# Side-chain preferences at a nanobody interface with DinB

The starting design was a 112-residue nanobody modelled against a helical face and neighbouring loops of the bacterial damage-inducible protein DinB. All structures and outcomes here were computed, not measured in an assay.

Target sequence: MGWCMTTTMSDRFRVWYDYERDCNAKTMTMLESVPRQRRAEPDYPRACAKFAHMVAARWMWLHRLGGIDDRPETRDWVPGDGTVDEIRPHVQRVEAAWSEYLSGVSDDQLARSLEWVGPDGTRRRWAIEELLVQVFGHAWYHRGQIATLVADLGGQAIDTDYIFWSRPEVVG

Starting binder: EVQLVESGGGLVQAGGSLRLSCVASGIRVAYFTFAWYRQPPGNERDWVATIDVDRTLYADSVKGRFTVSRDNAKNTLYLQMNSLEPEDTATYYCWDNLLEIWGQGTLVTVSS

The predicted pose of the binder on its target:
Amino acid sequence: MGWCMTTTMSDRFRVWYDYERDCNAKTMTMLESVPRQRRAEPDYPRACAKFAHMVAARWMWLHRLGGIDDRPETRDWVPGDGTVDEIRPHVQRVEAAWSEYLSGVSDDQLARSLEWVGPDGTRRRWAIEELLVQVFGHAWYHRGQIATLVADLGGQAIDTDYIFWSRPEVVG
Amino acid sequence: EVQLVESGGGLVQAGGSLRLSCVASGIRVAYFTFAWYRQPPGNERDWVATIDVDRTLYADSVKGRFTVSRDNAKNTLYLQMNSLEPEDTATYYCWDNLLEIWGQGTLVTVSS
Repeated sequence: MGWCMTTTMSDRFRVWYDYERDCNAKTMTMLESVPRQRRAEPDYPRACAKFAHMVAARWMWLHRLGGIDDRPETRDWVPGDGTVDEIRPHVQRVEAAWSEYLSGVSDDQLARSLEWVGPDGTRRRWAIEELLVQVFGHAWYHRGQIATLVADLGGQAIDTDYIFWSRPEVVG
Repeated sequence: EVQLVESGGGLVQAGGSLRLSCVASGIRVAYFTFAWYRQPPGNERDWVATIDVDRTLYADSVKGRFTVSRDNAKNTLYLQMNSLEPEDTATYYCWDNLLEIWGQGTLVTVSS
């Protein structure tokens, strides 16, 4: 279990990100499980686009957090036509960039605020800790949508629930 | 480099319609959040509408009359403005949420 009284919040996000990487691998596997003859149906590119959106959101937040030293061209952040094969290298790059950022983050940095403009046009400010909860929790939302679409298309939905990854101790 | 270029503004009679376009380069409209803002003469910029990946949001003053959309193949955002009123007179701007980049604006004048 990655949570204890002596574990720092920064350590908790690093552990959460190990879970996120495992989930990304599972998401690609379940998208690839959709039968080839069903991939022309509109829900398949829609499911792939939801996964591409997750990757783009991870780049967007890392850029806002200052975790990217160089400003990569936006075309390098966002997948092309949305196939799994084309999304995969973007997943690899964003995961490496996030691991690098998280390796250096401290609890003092998590307490600092970042300002951004919300979807309703208002300028908002959050602690970076809250932003990380949003970034990683947002993925649960989209993975649920993707799993449902995959199942409806005759693919094999994979359970990405945290409890199965964390493997809580069996007692009694 | 990310650039946003608006077009489609002009003079229109009250009750009329216009469609504004925003052509994006250097960023894909399919995967990011974009918004339309407007600046009435002598006033501050006001939020008009937002398009996210799966949803749209509208300011109360335009809800039911304006529709935001995108054409991913053309990498273009649209603002369809119907039932225009003189209060809609403004310079309309396209805005990118990721880099907070503005287009140059396009002027819409609604005459009574």

Numbering runs sequentially along each chain, without an antibody scheme. In CDR1, Y31 lay against target A52, V78 and P79, and F32 against target A56 and T74. In CDR2, V53 met target H53, D54 formed a salt bridge with target K50, and T50 hydrogen-bonded to the backbone of target P119. In CDR3, N97 hydrogen-bonded to target R64, while L98 rested on target M60 and W77. All substitutions were in the binder.

## The helical face around target H53

In trial 1, Y31I raised predicted binding and gave the new working design. Tyrosine had reached along a target loop to hydrogen-bond with the G80 backbone. Isoleucine kept the contact with target A52 and added packing and a backbone hydrogen bond at target H53, suggesting that a compact side chain fitted the helix better. Contact with target T74 passed from CDR1 to framework V2.

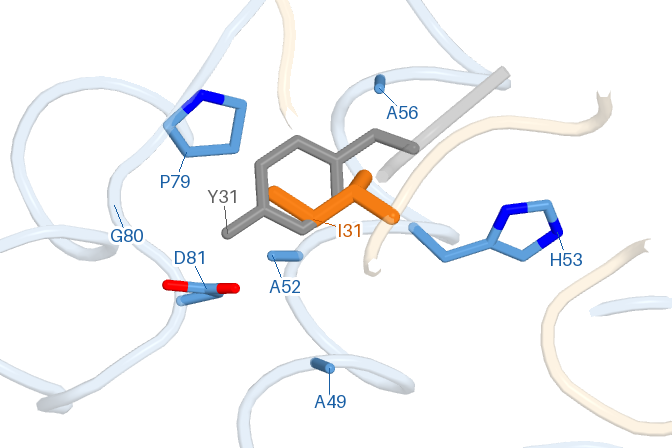
Y31I near target A52, H53 and G80, with the old side chain gray, the new one orange and target residues blue. The close-ups each come from a single predicted structure, whose polar contacts are dashed; the description keeps to bonds found in a majority of the models.

Adding A30P and V53F in trial 2 would probably compromise binding, and the pair was dropped. Proline lost alanine's faint contact with target A49, while phenylalanine lay on target A49 and K50 instead of H53. Either that displacement or a stiffer CDR1 could have been responsible.

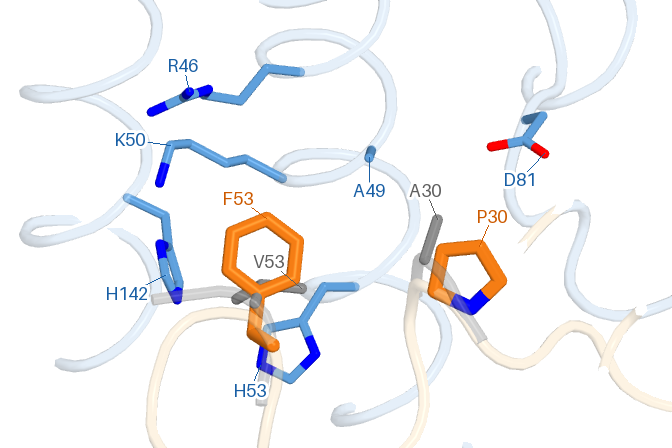
A30P and V53F near target A49, K50 and H53.

In trial 3, predicted engagement by the I31R, L98D variant waned sharply. The pose shifted, R31 lost isoleucine's hold on target H53, and binder D54 lost its salt bridge. D98 still met target M60, but placing charges at two largely nonpolar sites was plausibly costly. Neither was kept.

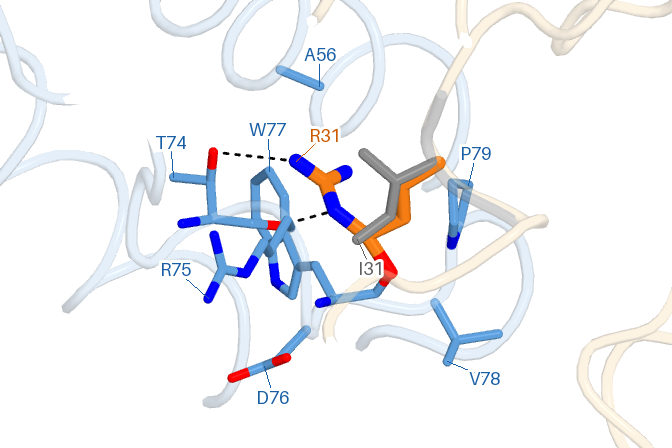
I31R near target A56, V78 and P79, with the old binder laid onto the new pose.

## The patch at target M60 and W77, and its surroundings

L98I, in trial 4, left the binder predicted to bind about as before and was not adopted. Leucine had packed against target M60, whereas isoleucine also reached A56 and W77. The broader contact brought no evident gain on its own.

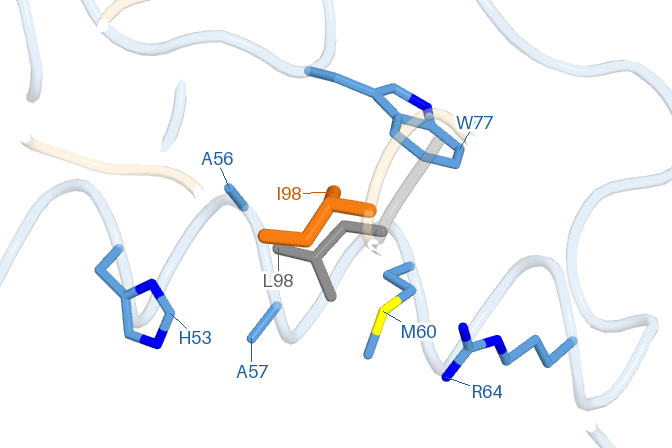
L98I near target A56, M60 and W77.

The D54R, L99N variant of trial 5 was dropped, with far weaker predicted binding. Aspartate had paired with target K50 and hydrogen-bonded to target Q145, and leucine had covered target W77. The variant could not be placed reliably, so its contacts were unknown. Repulsion from the lysine and loss of nonpolar packing were both plausible causes.

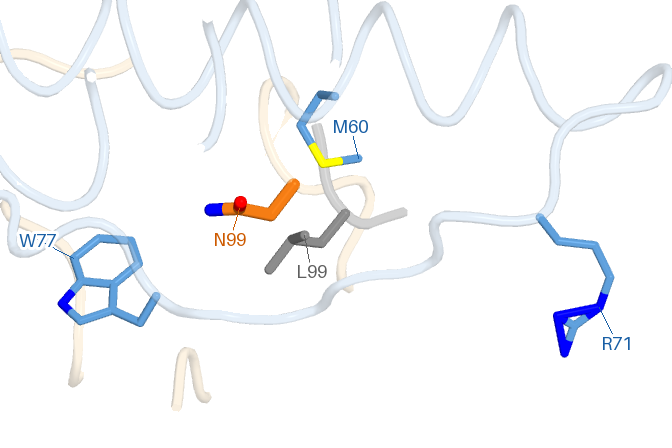
L99N near target M60, R71 and W77.

With G26Q, I31D, V53N and L99E in trial 6, the binder was expected to bind far less avidly, and the set was discarded. Glycine had only grazed the target, but the other positions had supplied hydrophobic contacts with target A52, H53 and W77. No dependable binding geometry emerged, perhaps because those side chains all became polar or charged.

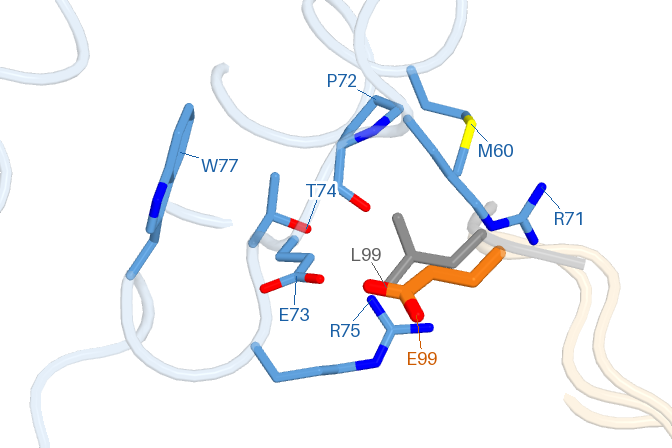
L99E near target M60, R71 and W77.

In trial 7, R28G, F32M, L57D and L98F together kept predicted binding roughly steady and were not retained. F98 extended leucine's contact with target M60 to H53, A56 and A57, while M32 loosened phenylalanine's contact with target A56. Binder positions 28 and 57 touched little before or after. Gains and losses may have cancelled.

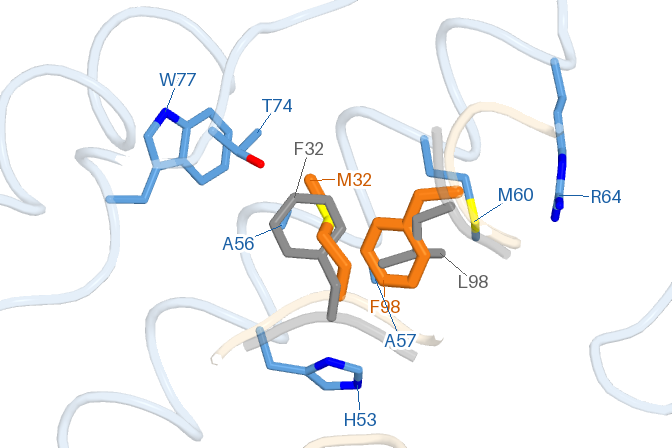
L98F and F32M near target H53, A56, A57 and M60.

## CDR1 beside target A49

Introducing I31M in trial 8 would probably impair binding, so isoleucine stayed. Methionine preserved the backbone hydrogen bond to target H53 but packed on target A49 and A52 rather than A52 and H53. Hydrophobicity alone seemed insufficient, and isoleucine's branched, less flexible shape may have mattered.

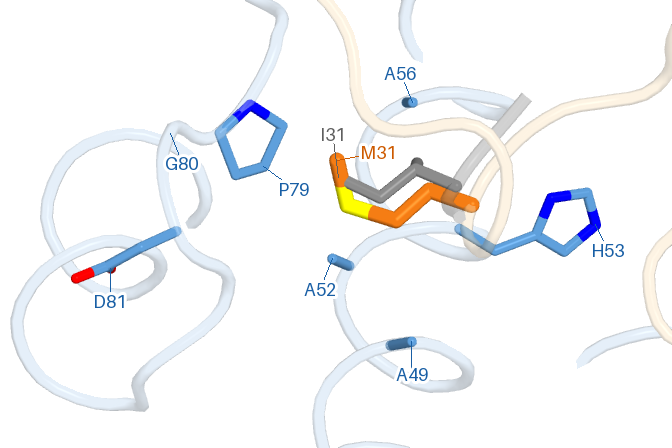
I31M near target A49, A52 and H53.

Modelled engagement by the A30K variant waned in trial 9, and alanine was kept. Alanine had only brushed target A49, whereas lysine lay against target D81 and hydrogen-bonded to its backbone. These added contacts did not explain the decline.

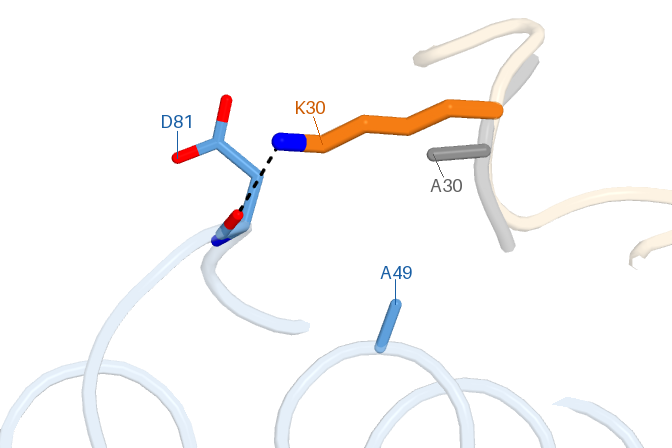
A30K near target A49 and D81.

## CDR3 between target M60 and P119

In trial 10, N97L with L98I improved predicted binding, and both entered the working design. Asparagine had by then been only loosely associated with the target, whereas L97 packed against target M60 and P119. I98 again added target A56 and W77 to the M60 contact. Because L98I alone had been neutral, the gain likely came from nonpolar packing by L97, alone or in concert with I98.

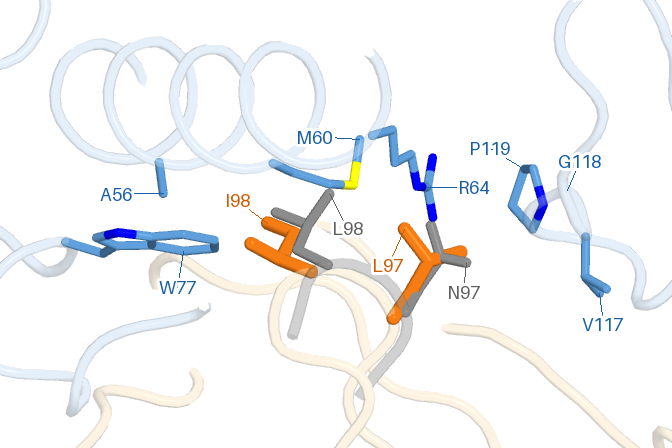
N97L and L98I near target A56, M60, W77 and P119.

## CDR1 and CDR2 around target K50 and H53

The V53I variant of trial 11 showed no clear gain or loss in predicted binding and was set aside. Isoleucine retained valine's contact with target H53 and also reached A49 and K50, so the extra carbon appeared to be tolerated.

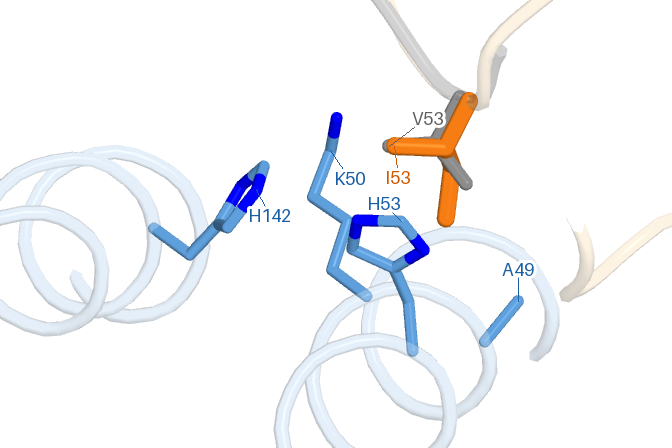
V53I near target A49, K50 and H53.

With I31T, T50F, V53H and D54R in trial 12, the binder was predicted to bind much less avidly, and none was kept. The replaced residues had held target H53, P119 and K50, among others, and the variant had no trustworthy placement. It shared a charge reversal with trial 5, although neither trial isolated that change.

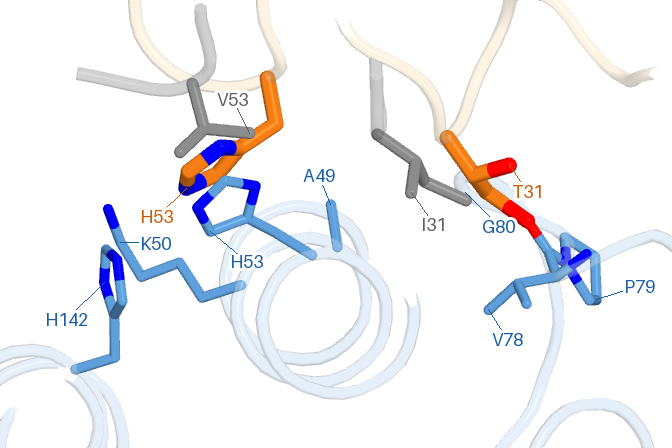
I31T and V53H near target A49, K50 and H53.

In trial 13, R28K, T33D, V53I and R55S together raised predicted binding, and all were carried forward. K28 settled against target G80, which arginine had only skimmed, and I53 added target K50 to its H53 contact. Binder position 33 still grazed target H53, and position 55 still lacked a stable contact. Binder D54 gained a hydrogen bond to target Y141, while L97 lost its packing on target M60. V53I alone had been neutral, and no single substitution could be credited.

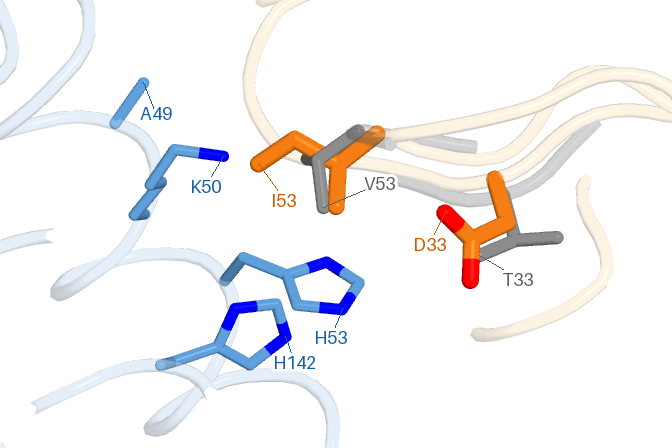
V53I and T33D near target A49, K50 and H53.

## The target loops flanking the helical face

Making I31Y, S55R, L97N and I98L in trial 14 would probably compromise binding severely, and these returns to starting residues were rejected. Tyrosine hydrogen-bonded to the target backbone from G80 to G82 but lost isoleucine's packing on target H53. N97 traded target P119 for a backbone hydrogen bond to target R64, L98 lost target W77, and position 55 remained unengaged. The added hydrogen bonds apparently did not compensate for the lost packing.

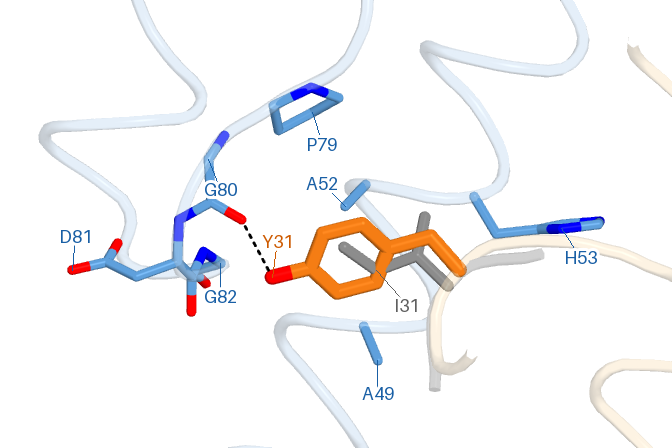
I31Y near target H53, G80, D81 and G82.

In trial 15, computed engagement by the G26F, I27V, D33E, L97V variant waned, leaving the working design unchanged. The CDR1 positions made at most glancing contacts before and after. V97 formed a backbone hydrogen bond to target R64 but lacked leucine's packing on target P119, and binder D54 lost its bond to target Y141. Either loss may have contributed.

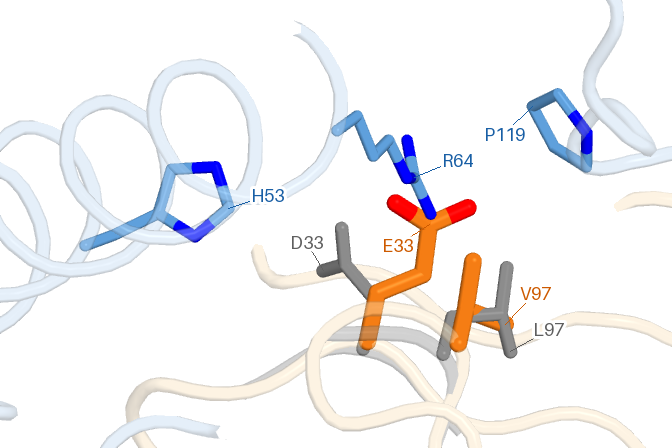
L97V and D33E near target H53, R64 and P119.

In trial 16, T50I with I98V made predicted binding far worse, and both were discarded. I50 lay against target P119 and D120 but had no hydroxyl to maintain threonine's hydrogen bond to the P119 backbone. Binder W47 also lost its bond to that backbone, although binder Y37 gained one. The shorter V98 kept target M60 and W77 but no longer reached A56. The two effects could not be separated.

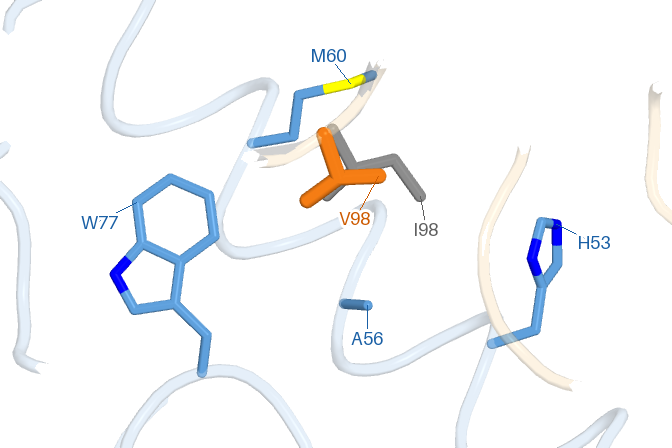
I98V near target A56, M60 and W77.

## The interface as a whole

The best design came from trial 13 and was predicted to bind far better than the start, with a confidently modelled interface. It carried R28K, Y31I, T33D, V53I, R55S, N97L and L98I.

Final binder: EVQLVESGGGLVQAGGSLRLSCVASGIKVAIFDFAWYRQPPGNERDWVATIDIDSTLYADSVKGRFTVSRDNAKNTLYLQMNSLEPEDTATYYCWDLILEIWGQGTLVTVSS

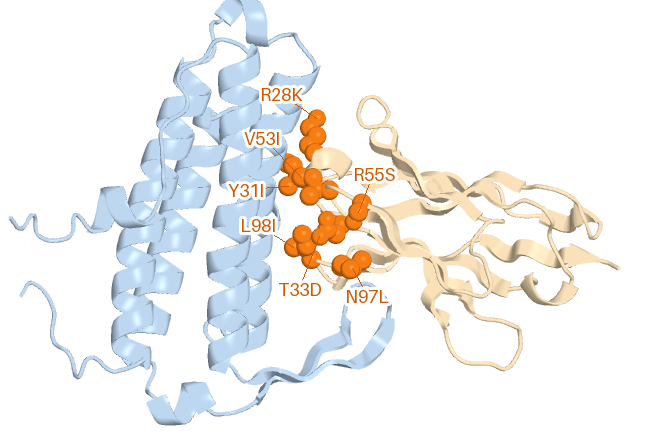
The final complex, with the target pale blue, the binder pale orange and side chains that differ from the start as orange spheres.

The predictions favored aliphatic side chains at the centre of the binder's interface: isoleucine at 31 against target A52 and H53, valine or isoleucine at 53 against target H53, and leucine at 97 against target P119. Binder position 98 accepted leucine or isoleucine on target M60, with binder L99 alongside on target W77.

Around this core, the favored design kept specific polar partners, although none was tested alone. Binder D54 paired with target K50 and hydrogen-bonded to target Y141 and Q145, binder T50 and W47 bonded to the target P119 backbone, and binder E100 paired with target R64.

The predictions disfavored tyrosine or methionine at binder position 31 and lysine at 30. They strongly disfavored combinations that put polar or charged residues into the hydrophobic core, reversed the charge at 54 or removed the hydroxyl at 50.